This site on 4a-hydroxytetrahydrobiopterin dehydratase, from an Actinomycetes bacterium, poses a problem of mixed chemistry. Its mostly helical surface sets small nonpolar side chains among charged ones, so a binder must cover the former without burying the latter unpaired. The binding outcomes and structures described here are all predictions, with no affinity measurements behind them.

Target sequence: MSSAAPLSHEVIDAALADSPWVRDGDVMTLTKTCGSFPESLGFVVAVGAIAESLDHHPDIAIAYTKVTLRVSTHDAGALTEKDLELAARVDKLA

Starting nanobody: DVQLQASGGGSVQAGGSLRLSCVASQNISSFLFMGWYRQVPGSQRERVALIHKDKKFYAGSVEGRFTISRDNAKNSIYLQMNNLKPEDSAVYYCRAFLKGFYWGQGTQVTVSS

The predicted pose of the binder on its target:
């Protein structure tokens, strides 16, 4: 059972001001172009470990060296602290 | 290293009031937002109040009864809890965000019927 309550778009946008994540409605998206295919796979594995530790998982798409992450809190129908925590952890990956 | 220290919990009869305090180890004006959360055993933590700049947001279950406030001079945020109900019994935590989240230690609130 999710206990996370929605965060306003104003709060989300403020939190993302210095982050490469972009908000579109109730979804946050990150697109990263990696230096090689093995690097893109490594990035995905690192994101997977973060997602598992938080029990909050993004949609992950990989096209060669381009990785796209999309995250939302489906139980809430909105963005929540869970999405910001995932984004902050992913941003700390070099 | 950010440290948050919550205090002010205790036991109170239904209908009573309590005021929680959360003191930060650094200037709280540097945080993007701060909030109060509560947890009953066996449940996940839920946000009851959040303050961002001069805007305040509340969970529906506490709106009209709880008030979050900030005092930059005392490096603190507060939660004034009025008209307390038994279902408000929980461990209350403060939380702050600045490019990541920080939790404080909890303080127990117990409301007797």
């Amino acid at each position: 059972m999710s206990s996370a309550a929605p965060l306003s778009h104003e709060v989300i946008d403020a939190a993302l001001a210095d982050s490469p994540w972009v908000r579109d409605g109730d979804v946050m998206t990150l697109t990263k172009t990696c230096g090689s295919f093995p690097e893109s796979l490594g990035f995905v594995v690192a994101v997977g470990a973060i997602a598992e530790s938080l029990d909050h998982h993004p949609d992950i798409a990989i096209a060669y060296t381009k990785v796209t992450l999309r995250v939302s809190t489906h139980d809430a129908g909105a963005l929540t602290e869970k999405d910001l925590e995932l984004a902050a952890r992913v941003d700390k990956l070099a | 290293d950010v440290q948050l220290q919550a205090s002010g919990g205790g036991s109170v009869q239904a209908g009573g009031s309590l005021r929680l305090s959360c003191v930060a180890s650094q200037n709280i004006s540097s945080f993007l937002f701060m909030g109060w959360y509560r947890q009953v055993p066996g449940s996940q933590r839920e946000r009851v109040a959040l303050i961002h700049k001069d805007k305040k947001f509340y969970a529906g279950s506490v709106e009209g009864r709880f008030t979050i406030s900030r005092d930059n001079a005392k490096n603190s945020i507060y939660l004034q809890m009025n008209n307390l109900k038994p279902e408000d019994s929980a461990v209350y935590y403060c939380r702050a965000f600045l490019k990541g989240f920080y939790w404080g230690q909890g303080t127990q609130v117990t409301v007797s019927s």

Numbering is sequential along each chain rather than by an antibody scheme. Every swap is in the binder, and each variant is compared with the parent sequence, the best design up to that point.

## F33W

F33W, in CDR1, weakens the modelled interaction. The parent's F33 rests against target V11 and L84, whereas the variant cannot be placed reliably on the target. Tryptophan's larger ring system may be too bulky for this nonpolar patch.

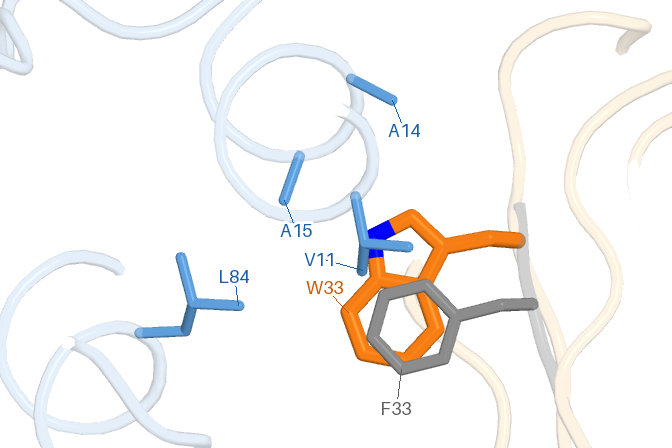
F33W near target V11, A14, A15 and L84, with the old side chain gray, the new one orange and target residues blue. These views use one predicted model apiece and draw its polar contacts as dashes; the description keeps to bonds found in a majority of the models.

## L50F

With L50F in CDR2, the modelled interaction gets much weaker. Binder L50 only grazes target L7, and the variant has no dependable bound arrangement. So light a contact hardly explains the loss, though a rigid ring could crowd its neighbors.

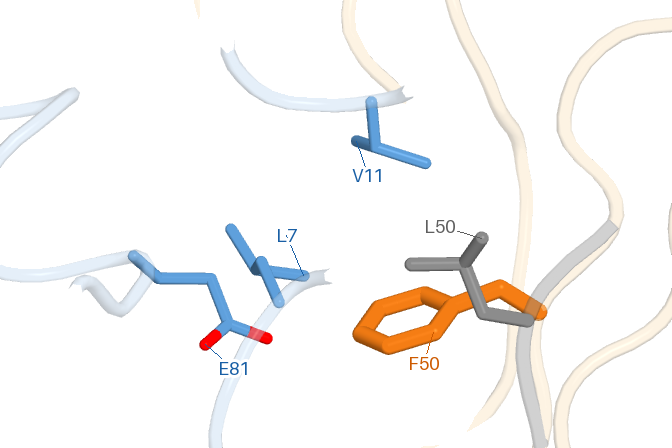
L50F, laid onto the parent's pose, with target L7, V11 and E81.

## L50I

L50I also makes the modelled interaction weaker. The parent's glancing contact with target L7 gives way to an uncertain placement. Isoleucine matches leucine in size but branches nearer the backbone, suggesting that shape matters here.

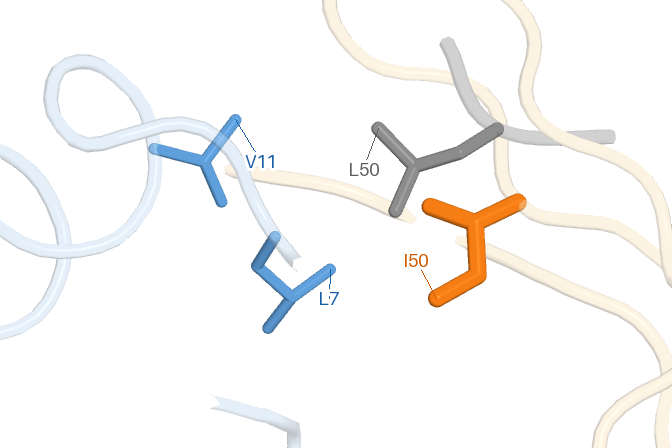
L50I beside target L7 and V11.

## F97L

The CDR3 swap F97L weakens the modelled interaction. Binder F97 covers target A15, while the leucine variant finds no well-defined position. Alanine projects very little, and a broad ring may cover it better than a shorter side chain can.

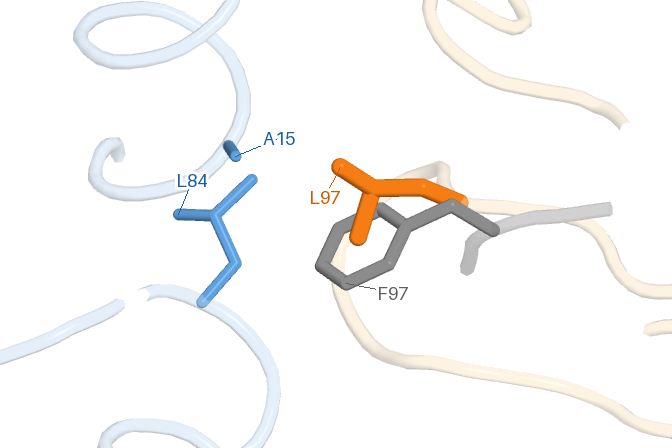
F97L with target A15 and L84.

## L32W

L32W, in CDR1, gives a weaker modelled interaction. Binder L32 lies against target A14 and A15; with tryptophan, the complex is too uncertain to assign contacts. A bulky ring may sit poorly on this shallow helical face.

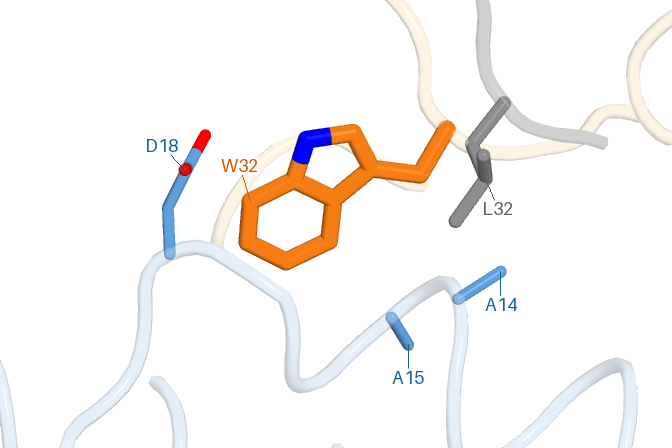
L32W alongside target A14, A15 and D18.

## F33L

Under F33L, the modelled interaction weakens. The parent's ring reaches both target V11 and L84, but the variant has no trustworthy pose. Nonpolar character alone appears insufficient at this position.

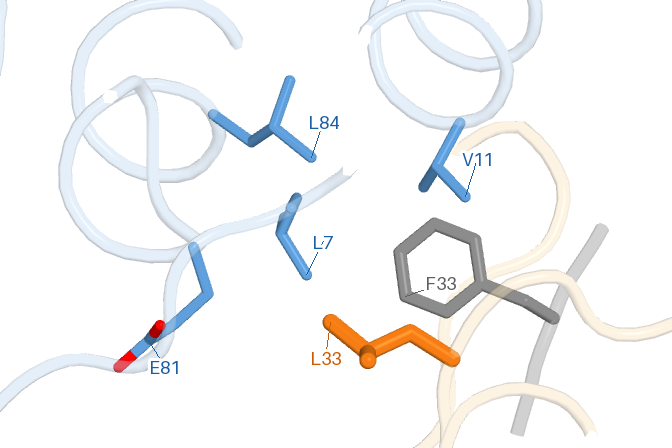
F33L among target L7, V11, E81 and L84.

## F33E

F33E leaves the modelled interaction far weaker. The parent's contacts with target V11 and L84 have no reliable counterpart in the variant. A carboxylate is probably costly here, since it would shed water with no compensating partner on those side chains.

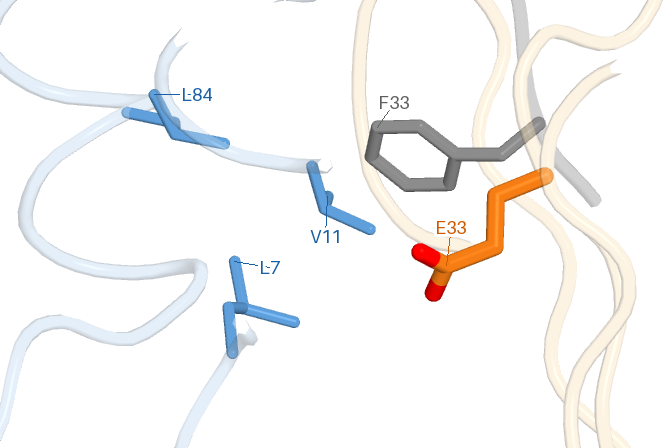
F33E near target L7, V11 and L84.

## F57Y

F57Y, in CDR2, makes the modelled interaction stronger. Binder F57 contacts target V11, and tyrosine keeps that contact while also reaching target S8. The added hydroxyl plausibly suits this spot, where a polar residue borders a nonpolar one. The swap is carried into the parent sequence.

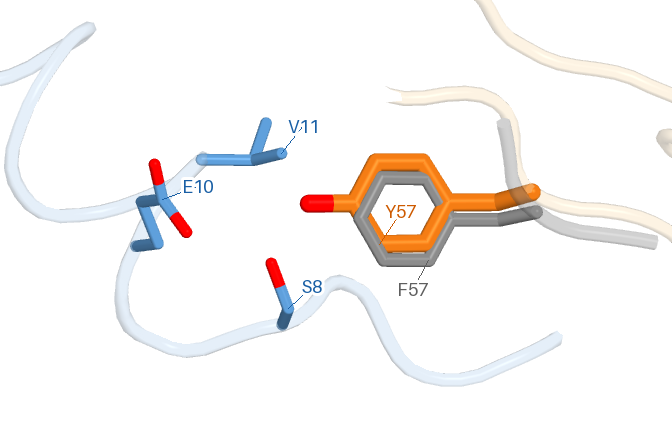
F57Y with target S8, E10 and V11.

## Y57L

The modelled interaction gets weaker with Y57L. Binder Y57 lies against target S8 and V11, whereas leucine merely brushes target A5 and P6. Having neither a ring nor a polar group, leucine may be poorly matched to this edge of the site. Y57 stays.

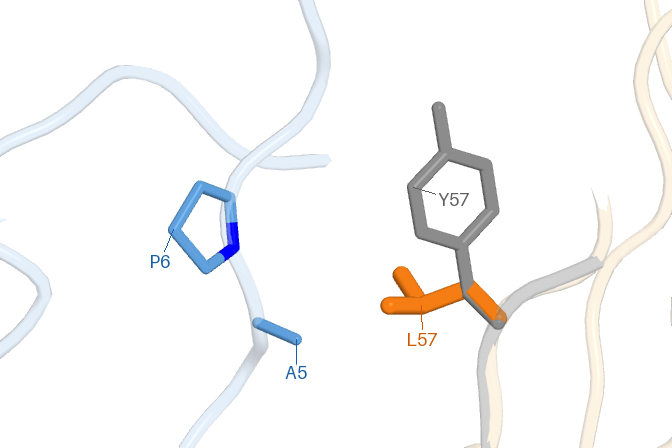
Y57L near target A5 and P6, with the old binder laid onto the new pose.

## L32K

L32K strengthens the modelled interaction by a large margin. Like leucine, lysine lies against target A14 and A15, but it also forms a salt bridge with target D18. Its hydrocarbon stem evidently preserves the nonpolar contact while its charged tip reaches the acid, the likely source of the gain. The parent sequence now carries L32K/F57Y.

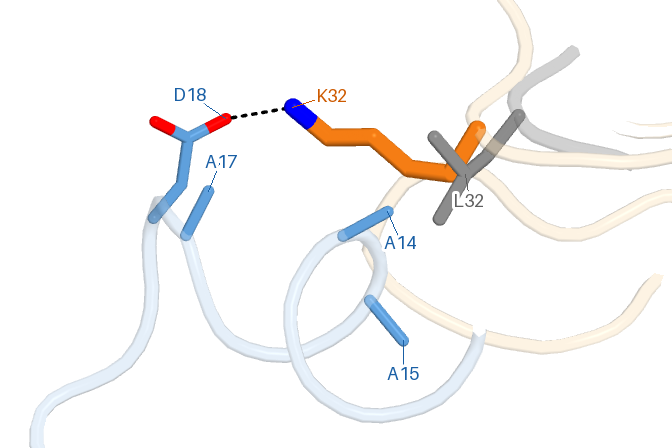
L32K beside target A14, A15, A17 and D18.

## L50F with K32 and Y57

On this parent sequence, L50F again makes the modelled interaction much weaker. Binder L50 now contacts target V11, and phenylalanine meets target L7 instead. Binder R47 loses its contact with L7 and its hydrogen bond to the backbone of target A5, while binder Y57 loses a hydrogen bond to target S8, present in this parent. Binder R95 gains a salt bridge with target E81, which does not compensate. The ring appears to disturb its neighbors' hold on the target's N-terminal loop.

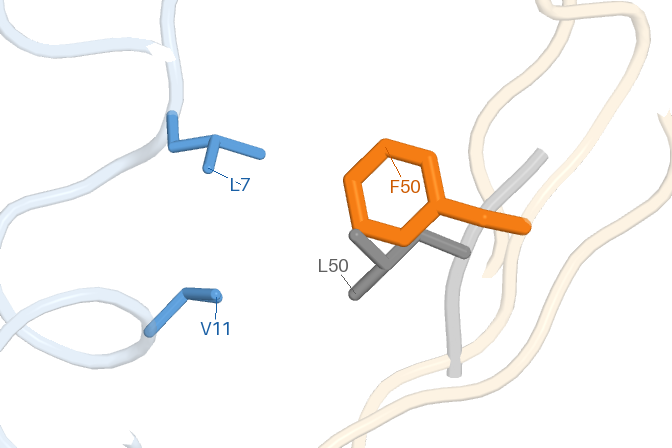
L50F with target L7 and V11.

## G100E

G100E, in CDR3, yields a stronger modelled interaction. Binder G100 has only marginal contact with target A88, whereas glutamate forms a salt bridge with target K92. The gain probably comes from pairing a charge that glycine, lacking a side chain, cannot engage. The parent sequence becomes L32K/F57Y/G100E.

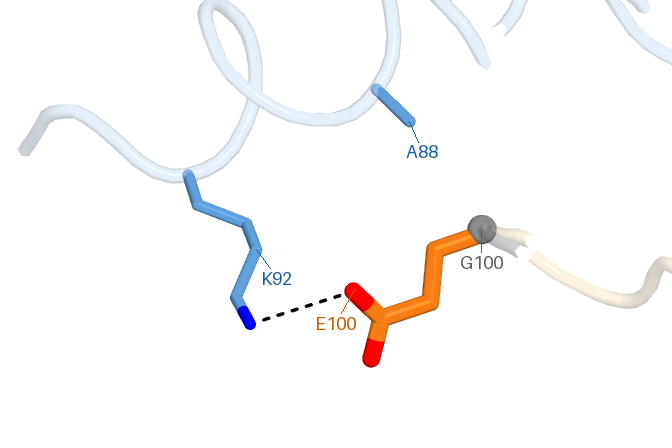
G100E near target A88 and K92.

## F33I

F33I sharply weakens the modelled interaction. Isoleucine keeps the contact with target V11 but loses target L84, and binder Y57 no longer rests against target S8. Phenylalanine seems to span a gap between two target helices that isoleucine cannot.

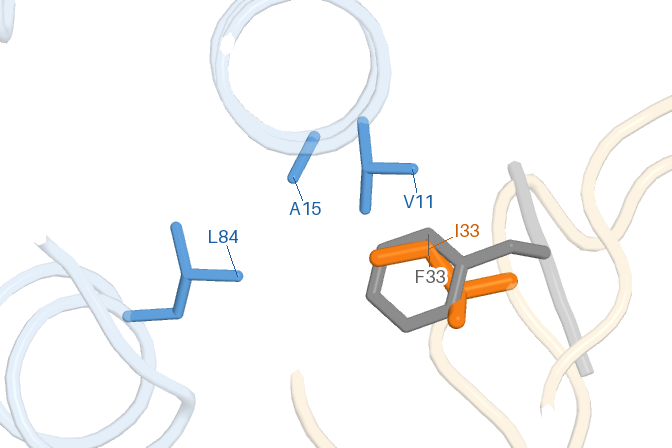
F33I among target V11, A15 and L84.

## F101V

With the CDR3 swap F101V, the modelled interaction becomes far weaker. Binder F101 lies across target E81, L84 and E85, and the valine variant cannot be positioned with confidence. Valine is probably too small to cover the leucine and the hydrocarbon stems of the flanking glutamates.

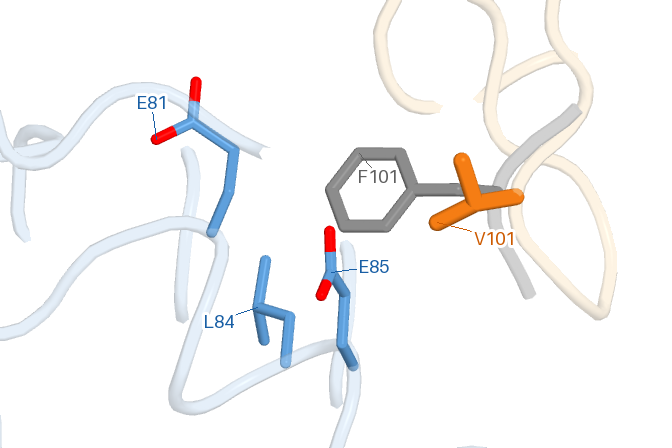
F101V, laid onto the parent's pose, with target E81, L84 and E85.

## R95L

R95L, in CDR3, leaves the modelled interaction essentially unchanged. Binder R95 forms a salt bridge with target E85, while leucine makes no persistent contact. Binder H52 also loses target V11 and binder F101 loses target E85, although binder R47 gains contact with target A5. These changes do not readily explain the even result, but they suggest that this salt bridge adds little net benefit. The parent keeps R95.

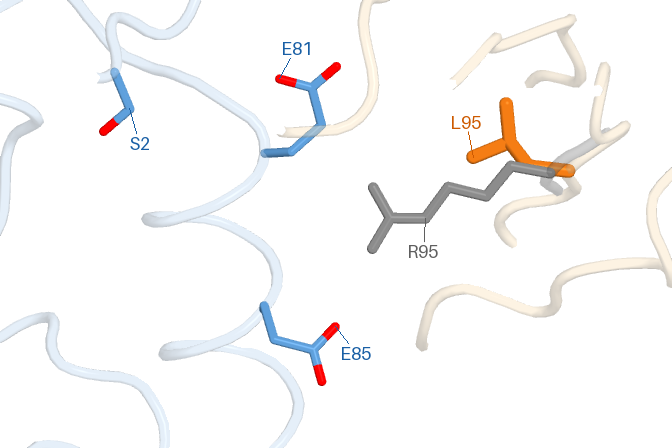
R95L with target S2, E81 and E85.

## Y57Q

After Y57Q, the modelled interaction is about as strong as before. Binder Y57 hydrogen-bonds to target S8 and lies against S8 and V11; glutamine only skims target P6. The contacts do not explain why glutamine is tolerated when leucine was not. Polarity may help here, though the two swaps were made in different parents. Y57 is retained.

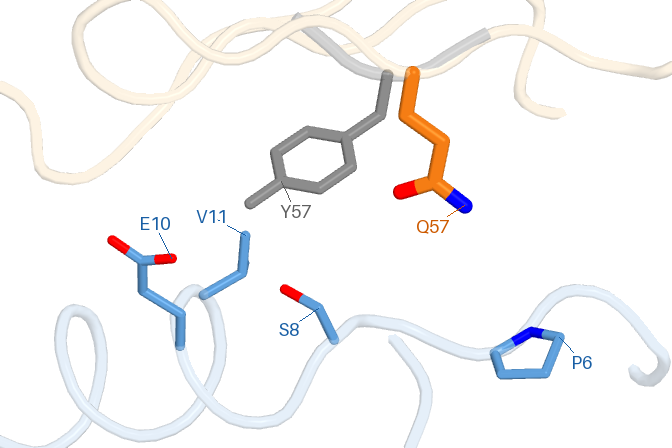
Y57Q near target P6, S8, E10 and V11.

## F33L with K32, Y57 and E100

In this background, F33L makes the modelled interaction much weaker. Leucine holds target V11 but misses target L84. Binder Y37 no longer rests on target E81, nor binder Y57 on target S8, and binder R47 loses its hydrogen bond to the backbone of target A5. As with isoleucine, shortening this side chain appears to unsettle the surrounding interface.

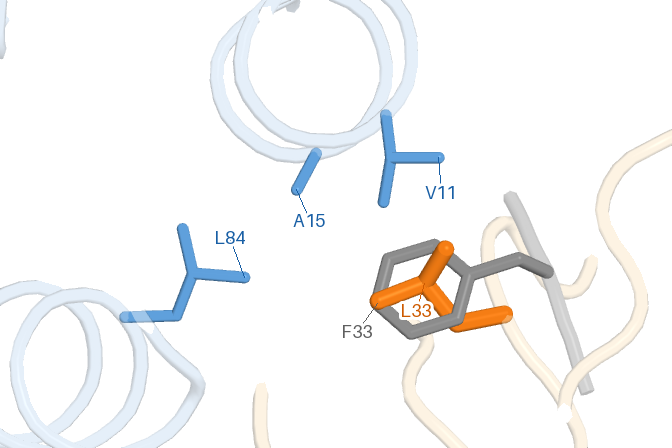
F33L with target V11, A15 and L84.

## What the target wants

The best design overall is L32K/F57Y/G100E. Its modelled interaction is far stronger than that of the starting nanobody, and its interface is predicted with confidence.

Final sequence: DVQLQASGGGSVQAGGSLRLSCVASQNISSFKFMGWYRQVPGSQRERVALIHKDKKYYAGSVEGRFTISRDNAKNSIYLQMNNLKPEDSAVYYCRAFLKEFYWGQGTQVTVSS

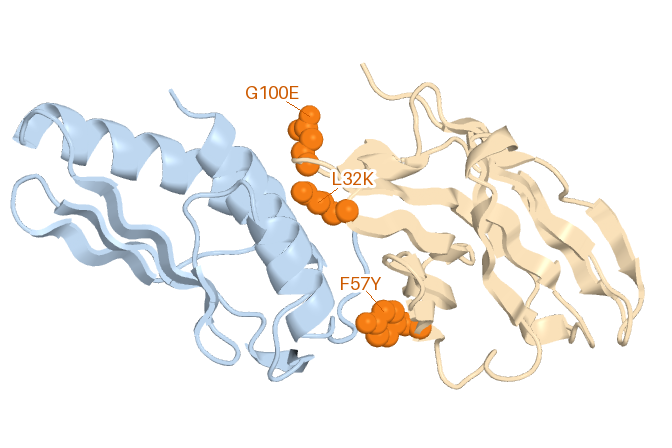
The whole final complex, with the target pale blue, the binder pale orange and the L32K/F57Y/G100E side chains as orange spheres.

The predictions favor a closely fitted nonpolar center. Binder F33 spans target V11 and L84, binder F97 covers target A15, and binder F101 lies across target E81, L84 and E85. Binder position 50, near target L7 and V11, does best as leucine.

Around that center, they favor complementary charges: lysine at binder position 32 for target D18, and glutamate at binder position 100 for target K92. Tyrosine suits binder position 57 beside target S8, although glutamine does about as well. Not every salt bridge counts equally, since binder R95 can become leucine at little predicted cost. Binder Y37 and R47 engage target E81, and binder K55 pairs with target E10, but their importance is untested.

On the binder, the predictions argue against smaller aliphatic side chains at 33, 97 and 101, tryptophan at 32 or 33, an acid at 33, phenylalanine or isoleucine at 50, and leucine at 57. They favor keeping the central phenylalanines intact while pairing the target's charges at the rim.